Tuning a minibinder against an enterobacterial antirestriction protein

The target, an antirestriction protein from Enterobacterales (possibly a single domain of it), has this sequence: MSAITMRPVSVGTILFRLPDAYAREAIFLSWAGRLSDDYDGGLWAGRMLSNGGYYLVPVARHAYRVCVVGNGYDGVMTAEAFGITLSLFALGHIANITEMDSDISAYHTLRDYALEHSESGAILAAID

The starting design is a helical minibinder of 63 residues: SRARAIAYDFVGDNAYDFYKAPTFEELAEVLDSWLDSKGITDPELREAVKSILREMWEGMKAQ

The two are predicted to dock like this:
């Protein structure tokens, strides 16, 4: 199996491809705030994955402290790992609501990349 | 705009209701209660938020 590669893109590139893009964006933003008190708005970037997955990254800070109420995770991640983590929460939440195959696929394609990521230990612990 | 930011916050906080409300009128009742809970009382601002929410919801339903 070839490694999953990542390509930086604009947030708009990702949103253009999504149904009800503004609502989906709002859910990503909400998860960023739920997961980190360090998140206070600012610019976002997009990431496209070679397996068809994607995630969004808040880029105002280089790192974010992540606190997950449900499992007690509390740790500092790079902005990239935080972006993957919040995007997994957001996509999982969306997929549970919409039950659309494309939303389910978006979650799983991102999760496959998270397993290969250098901060996979932190990401997987946060979403467990 | 401030109204758009508030509408975004509402959708993020109330995603289930946004997607599952059977009518906009039912969603708008949730919005009104939520705006009250946030202390947002200015009638012009509330109407602007509701208008933006309607656009988002109707866009979602058309898909």
């Amino acid at each position: 199996m070839s490694a999953i590669t990542m390509r930086p893109v604009s947030v708009g590139t990702i949103l253009f491809r999504l149904p009800d893009a503004y609502a989906r964006e709002a859910i990503f933003l909400s998860w960023a705030g739920r997961l980190s008190d360090d998140y206070d708005g600012g610019l976002w970037a997009g990431r496209m994955l070679s397996n068809g997955g994607y995630y969004l990254v808040p880029v105002a800070r280089h790192a974010y402290r992540v606190c997950v109420v449900g499992n007690g995770y509390d740790g500092v991640m790079t902005a990239e790992a935080f972006g993957i983590t919040l995007s997994l929460f957001a996509l999982g939440h969306i997929a549970n609501i919409t039950e659309m195959d494309s939303d389910i696929s978006a979650y799983h394609t991102l999760r496959d990349y998270a397993l290969e990521h250098s901060e996979s230990g932190a990401i997987l612990a946060a979403i467990d | 705009s401030r109204a758009r930011a508030i509408a975004y916050d509402f959708v993020g906080d109330n995603a289930y209701d946004f997607y599952k409300a059977p009518t906009f009128e039912e969603l708008a009742e949730v919005l009104d209660s939520w705006l009250d809970s946030k202390g947002i009382t200015d009638p012009e601002l509330r109407e602007a938020v509701k208008s933006i929410l309607r656009e988002m919801w109707e866009g979602m339903k058309a898909q």

The site is mostly helical. It takes in the target's Y22 through I27, L29, S30 and R34, the preceding loop residues P19 and D20, and, farther along the chain, H93, I97 and T98. The binder faces it with helices 1, 2 and 4. All structures and outcomes here come from a computational model, so they are plausible predictions that no experiment has checked. Each step makes one mutation in the working design, the best so far, and is compared with it.

The first step, G12→D in helix 1, gives a far poorer predicted binder. The backbone of G12 hydrogen-bonds to the target's S30 and R34, whereas the aspartate variant cannot be placed reliably on the target. Glycine lets a helix come very close to its partner, and there is probably no room here for aspartate.

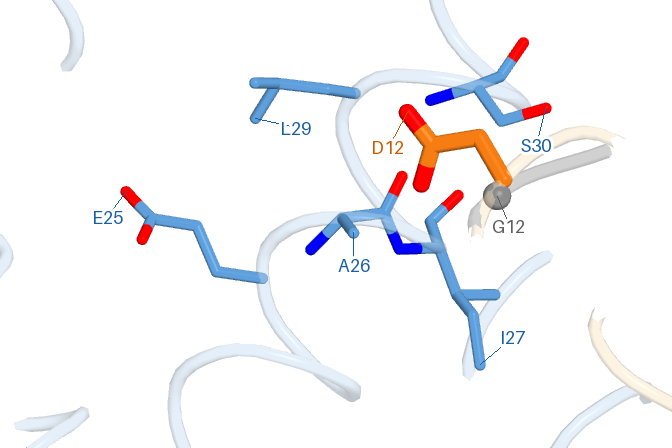
G12→D overlaid on the earlier pose near the target's E25, A26, I27, L29 and S30, with the old residue gray, the new one orange and target residues blue. Dashes in these pictures mark polar contacts in a single prediction; some don't hold up in repeat predictions, and the text doesn't count them.

M60→K, in helix 4, makes a poorer predicted binder. The methionine rests against the target's D20, so a positive charge might seem a natural partner, yet with lysine the binding position becomes uncertain. An exposed salt bridge often fails to repay the cost of stripping water from its charges.

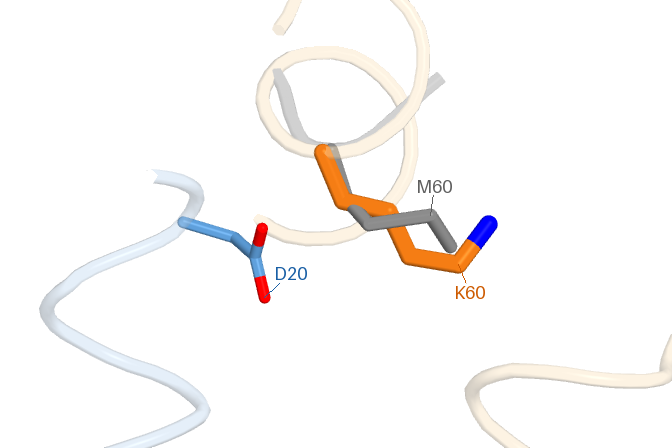
M60→K overlaid on the earlier pose, beside the target's D20.

With A15→S in helix 2, the design is a poorer predicted binder. The alanine methyl sits against the target's I27, while the serine variant has no dependable placement. A hydroxyl is likely unwelcome beside that hydrocarbon side chain.

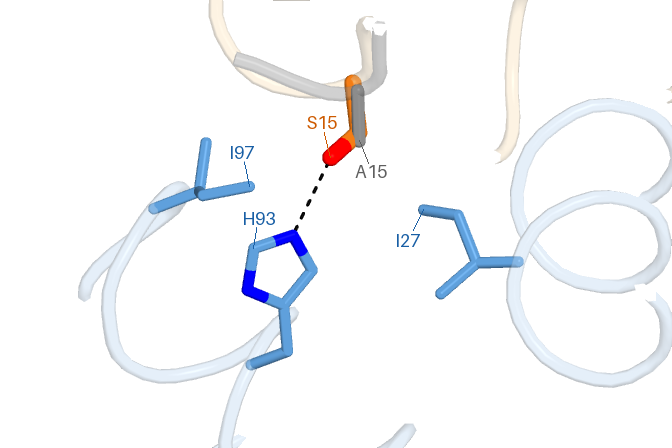
A15→S with the target's I27, H93 and I97.

Next comes M60→R, which yields a poorer predicted binder. Methionine's contact with the target's D20 again gives way to an uncertain arrangement, suggesting that the trouble extends beyond lysine to long, positively charged side chains.

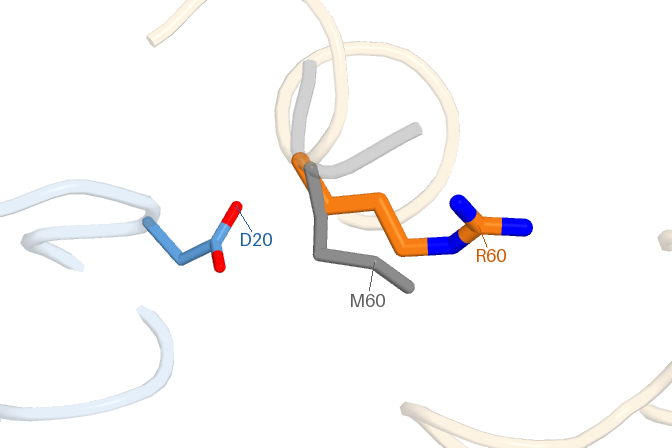
M60→R beside the target's D20.

Y19→K, in helix 2, leaves a much poorer predicted binder. The tyrosine hydrogen-bonds to the target's D20 and lies against D20, I97 and T98, bridging separate stretches of the target chain. With lysine, the model finds no convincing complex. Lysine could in principle pair with aspartate, but it lacks the broad ring that seems to fill this space.

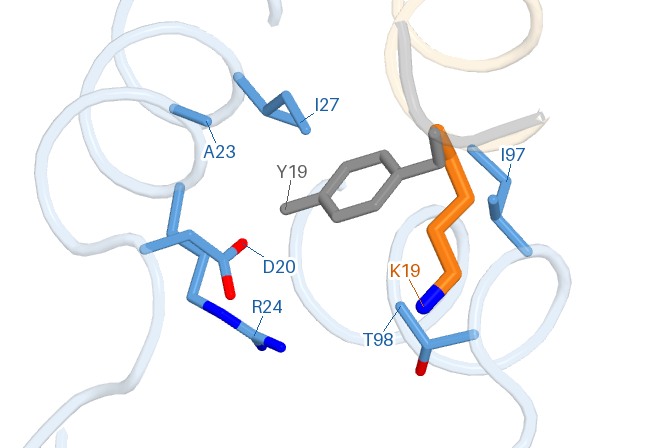
Y19→K overlaid on the earlier pose, among the target's D20, A23, R24, I27, I97 and T98.

M56→W, in helix 4, produces a better predicted binder and enters the working design. Methionine touches the target's Y22 and A23, and tryptophan only Y22. Elsewhere, the binder's R4 now meets Y22 and its Y19 reaches A23. The large indole plausibly offers the target's tyrosine a better nonpolar surface, with the neighbors settling around it.

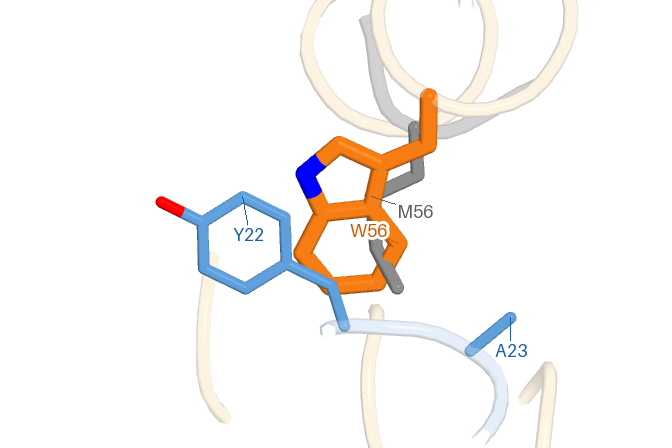
M56→W with the target's Y22 and A23.

Y16→E, in helix 2, makes for a better predicted binder, so it is carried forward alongside W56. Both side chains merely graze the target's I97, and the binder's K20 actually loses its contact with I97, including a hydrogen bond to that residue's backbone. These contacts do not explain the gain.

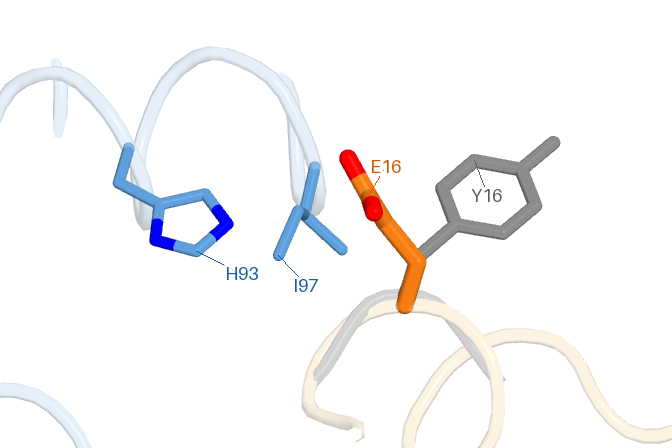
Y16→E near the target's H93 and I97.

A poorer predicted binder results from Y8→F in helix 1. Tyrosine lies against the target's Y22, E25 and A26 and hydrogen-bonds to E25. Phenylalanine still touches E25 and A26 but trades Y22 for L29 and cannot make the bond. The two residues differ only by a hydroxyl, so that group appears to help anchor the ring.

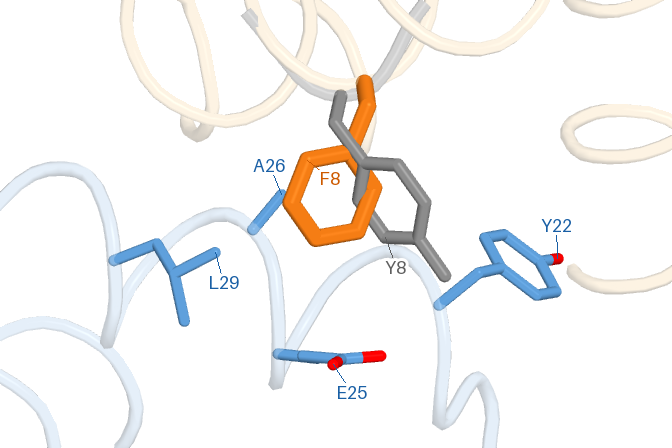
Y8→F with the target's Y22, E25, A26 and L29.

Y8→V gives a poorer predicted binder. Of tyrosine's partners on the target, the short valine reaches only A26. The binder's E16 gains a hydrogen bond to the target's H93, but this apparently cannot make up for the missing ring and hydroxyl.

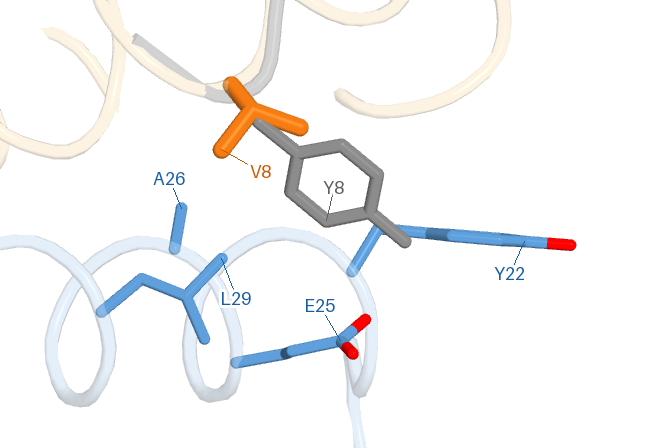
Y8→V with the target's Y22, E25, A26 and L29.

After V49→I in helix 4, the design is a poorer predicted binder. Neither residue makes lasting contact with the target, so the interface offers no explanation. The extra carbon may disturb the fit between the binder's own helices.

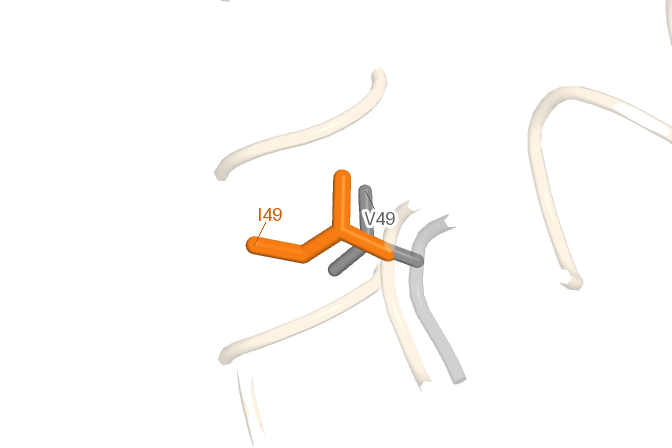
V49→I, with no target residue near enough to draw.

E16→S turns the working design into a far poorer predicted binder. The glutamate only brushes the target's I97, yet with serine the complex is no longer modelled with confidence. Glutamate's reach toward the target's H93, or its greater tendency to form a helix, could matter more than that light contact suggests.

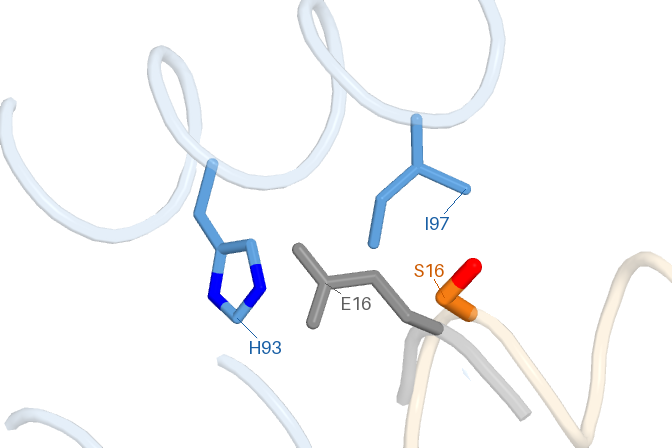
E16→S near the target's H93 and I97.

W57→F, in helix 4, leaves the design about as good a predicted binder as before, and W57 stays. Neither ring has a stable contact with the target, and the smaller aromatic seems to serve the binder equally well.

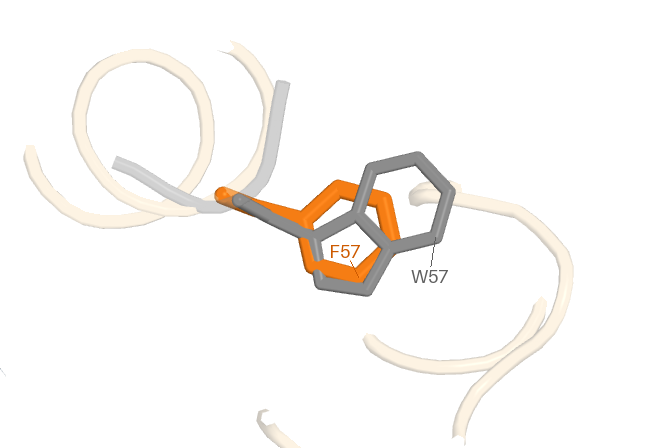
W57→F, with no target residue within drawing range.

With F18→Y in helix 2, the result is a comparable predicted binder, and F18 is retained. Either ring leans on the target's A23. In contrast to position 8, the hydroxyl finds no hydrogen-bond partner on the target, which may be why it adds nothing.

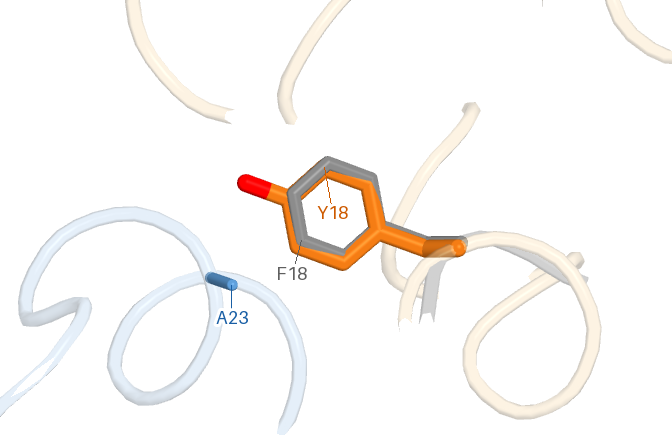
F18→Y beside the target's A23.

M60→R, tried now with W56 and E16 in place, makes a poorer predicted binder. This time arginine does settle against the target's D20, as methionine does, but it forms no hydrogen bond there. The charge presumably brings a cost without a matching reward.

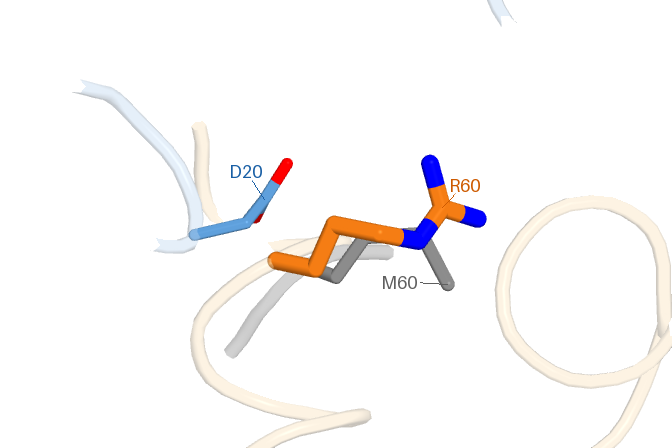
M60→R with the target's D20.

From Y8→N comes a far poorer predicted binder. Tyrosine's contacts with the target's Y22, E25 and A26 give way to a complex that cannot be placed with any certainty. Asparagine can donate hydrogen bonds, but it is probably too short to stand in for tyrosine, and it offers less nonpolar surface than phenylalanine or valine.

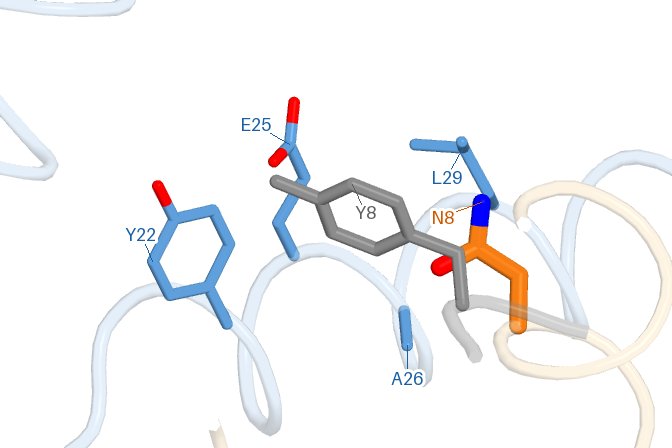
Y8→N with the target's Y22, E25, A26 and L29.

W56→H gives a much poorer predicted binder. Tryptophan sits against the target's Y22, while the histidine variant finds no settled position. Histidine is aromatic but smaller and more polar, so a ring alone does not seem to be enough.

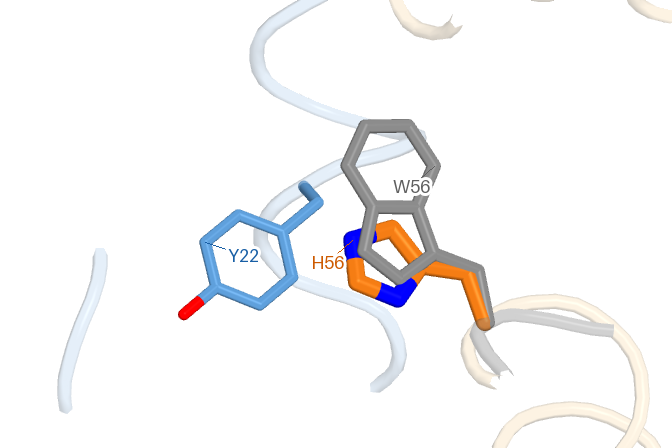
W56→H overlaid on the earlier pose, beside the target's Y22.

W56→M restores the original residue and yields a poorer predicted binder. Methionine touches the target's A23 as well as Y22, while the binder's Y19 loses its contact with A23. This supports the earlier inference that tryptophan's broad nonpolar face is what helps, now with E16 present.

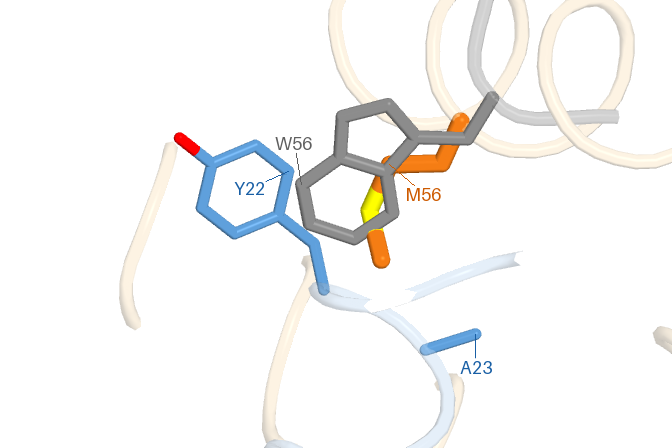
W56→M with the target's Y22 and A23.

A7→V, in helix 1, makes a better predicted binder and joins the working design. Neither residue keeps in steady touch with the target, but other contacts shift: the binder's W56 gains the target's A23, its Y19 loses A23, and its Y8 loses Y22. Valine may subtly reposition the helices, though these exchanges do not show why the result improves.

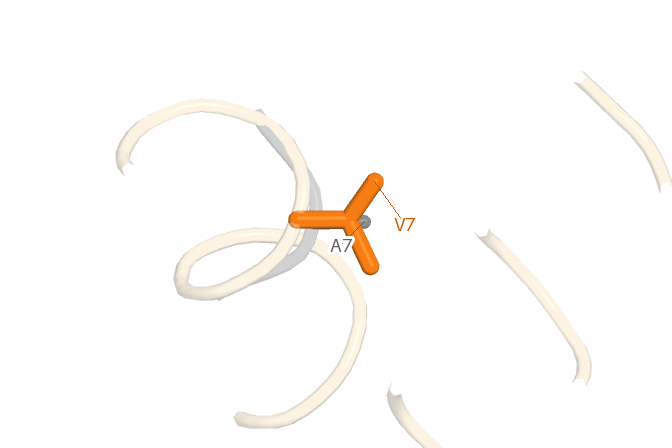
A7→V, with no target residue close enough to show.

The best design overall carries A7→V, Y16→E and M56→W: SRARAIVYDFVGDNAEDFYKAPTFEELAEVLDSWLDSKGITDPELREAVKSILREWWEGMKAQ

It is a far better predicted binder than the starting design, and its interface is modelled with confidence. Here E16 hydrogen-bonds to the target's H93 and rests against H93 and I97, a possible rationale for glutamate that was not visible when it was introduced.

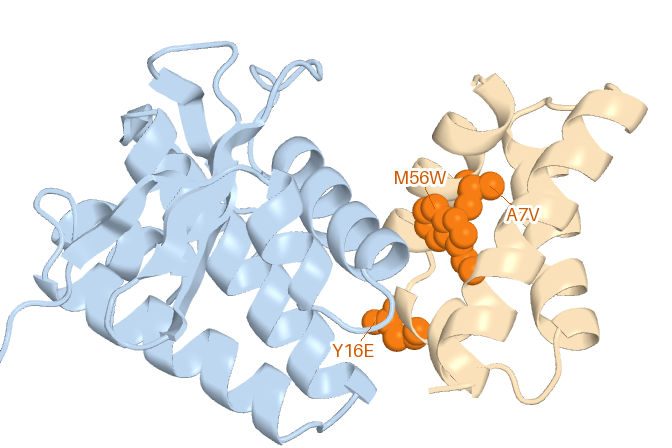
The final complex, with the target pale blue, the binder pale orange and the side chains that differ from the start shown as orange spheres.

For this target, the predictions favor small binder residues where the helices come close: glycine at 12 by the target's S30 and R34, and alanine at 15 against its I27. They favor tyrosine at 8 and 19, where a ring covers surface while a hydroxyl bonds to the target's E25 or D20, respectively. Binder position 56 does best with tryptophan over the target's Y22 and A23, position 16 with glutamate near H93, and position 60 with methionine at D20. Position 18 accepts phenylalanine or tyrosine. The binder's V11, against A23 and A26, and Q63, against P19 and the D20 backbone, also contribute contacts but are untested. Away from direct contact, valine is preferred at 7 and 49.

The predictions argue against aspartate at 12, small polar side chains at 8, 15, 16 or 56, and positive charges at 19 or 60, however inviting the target's D20 may look.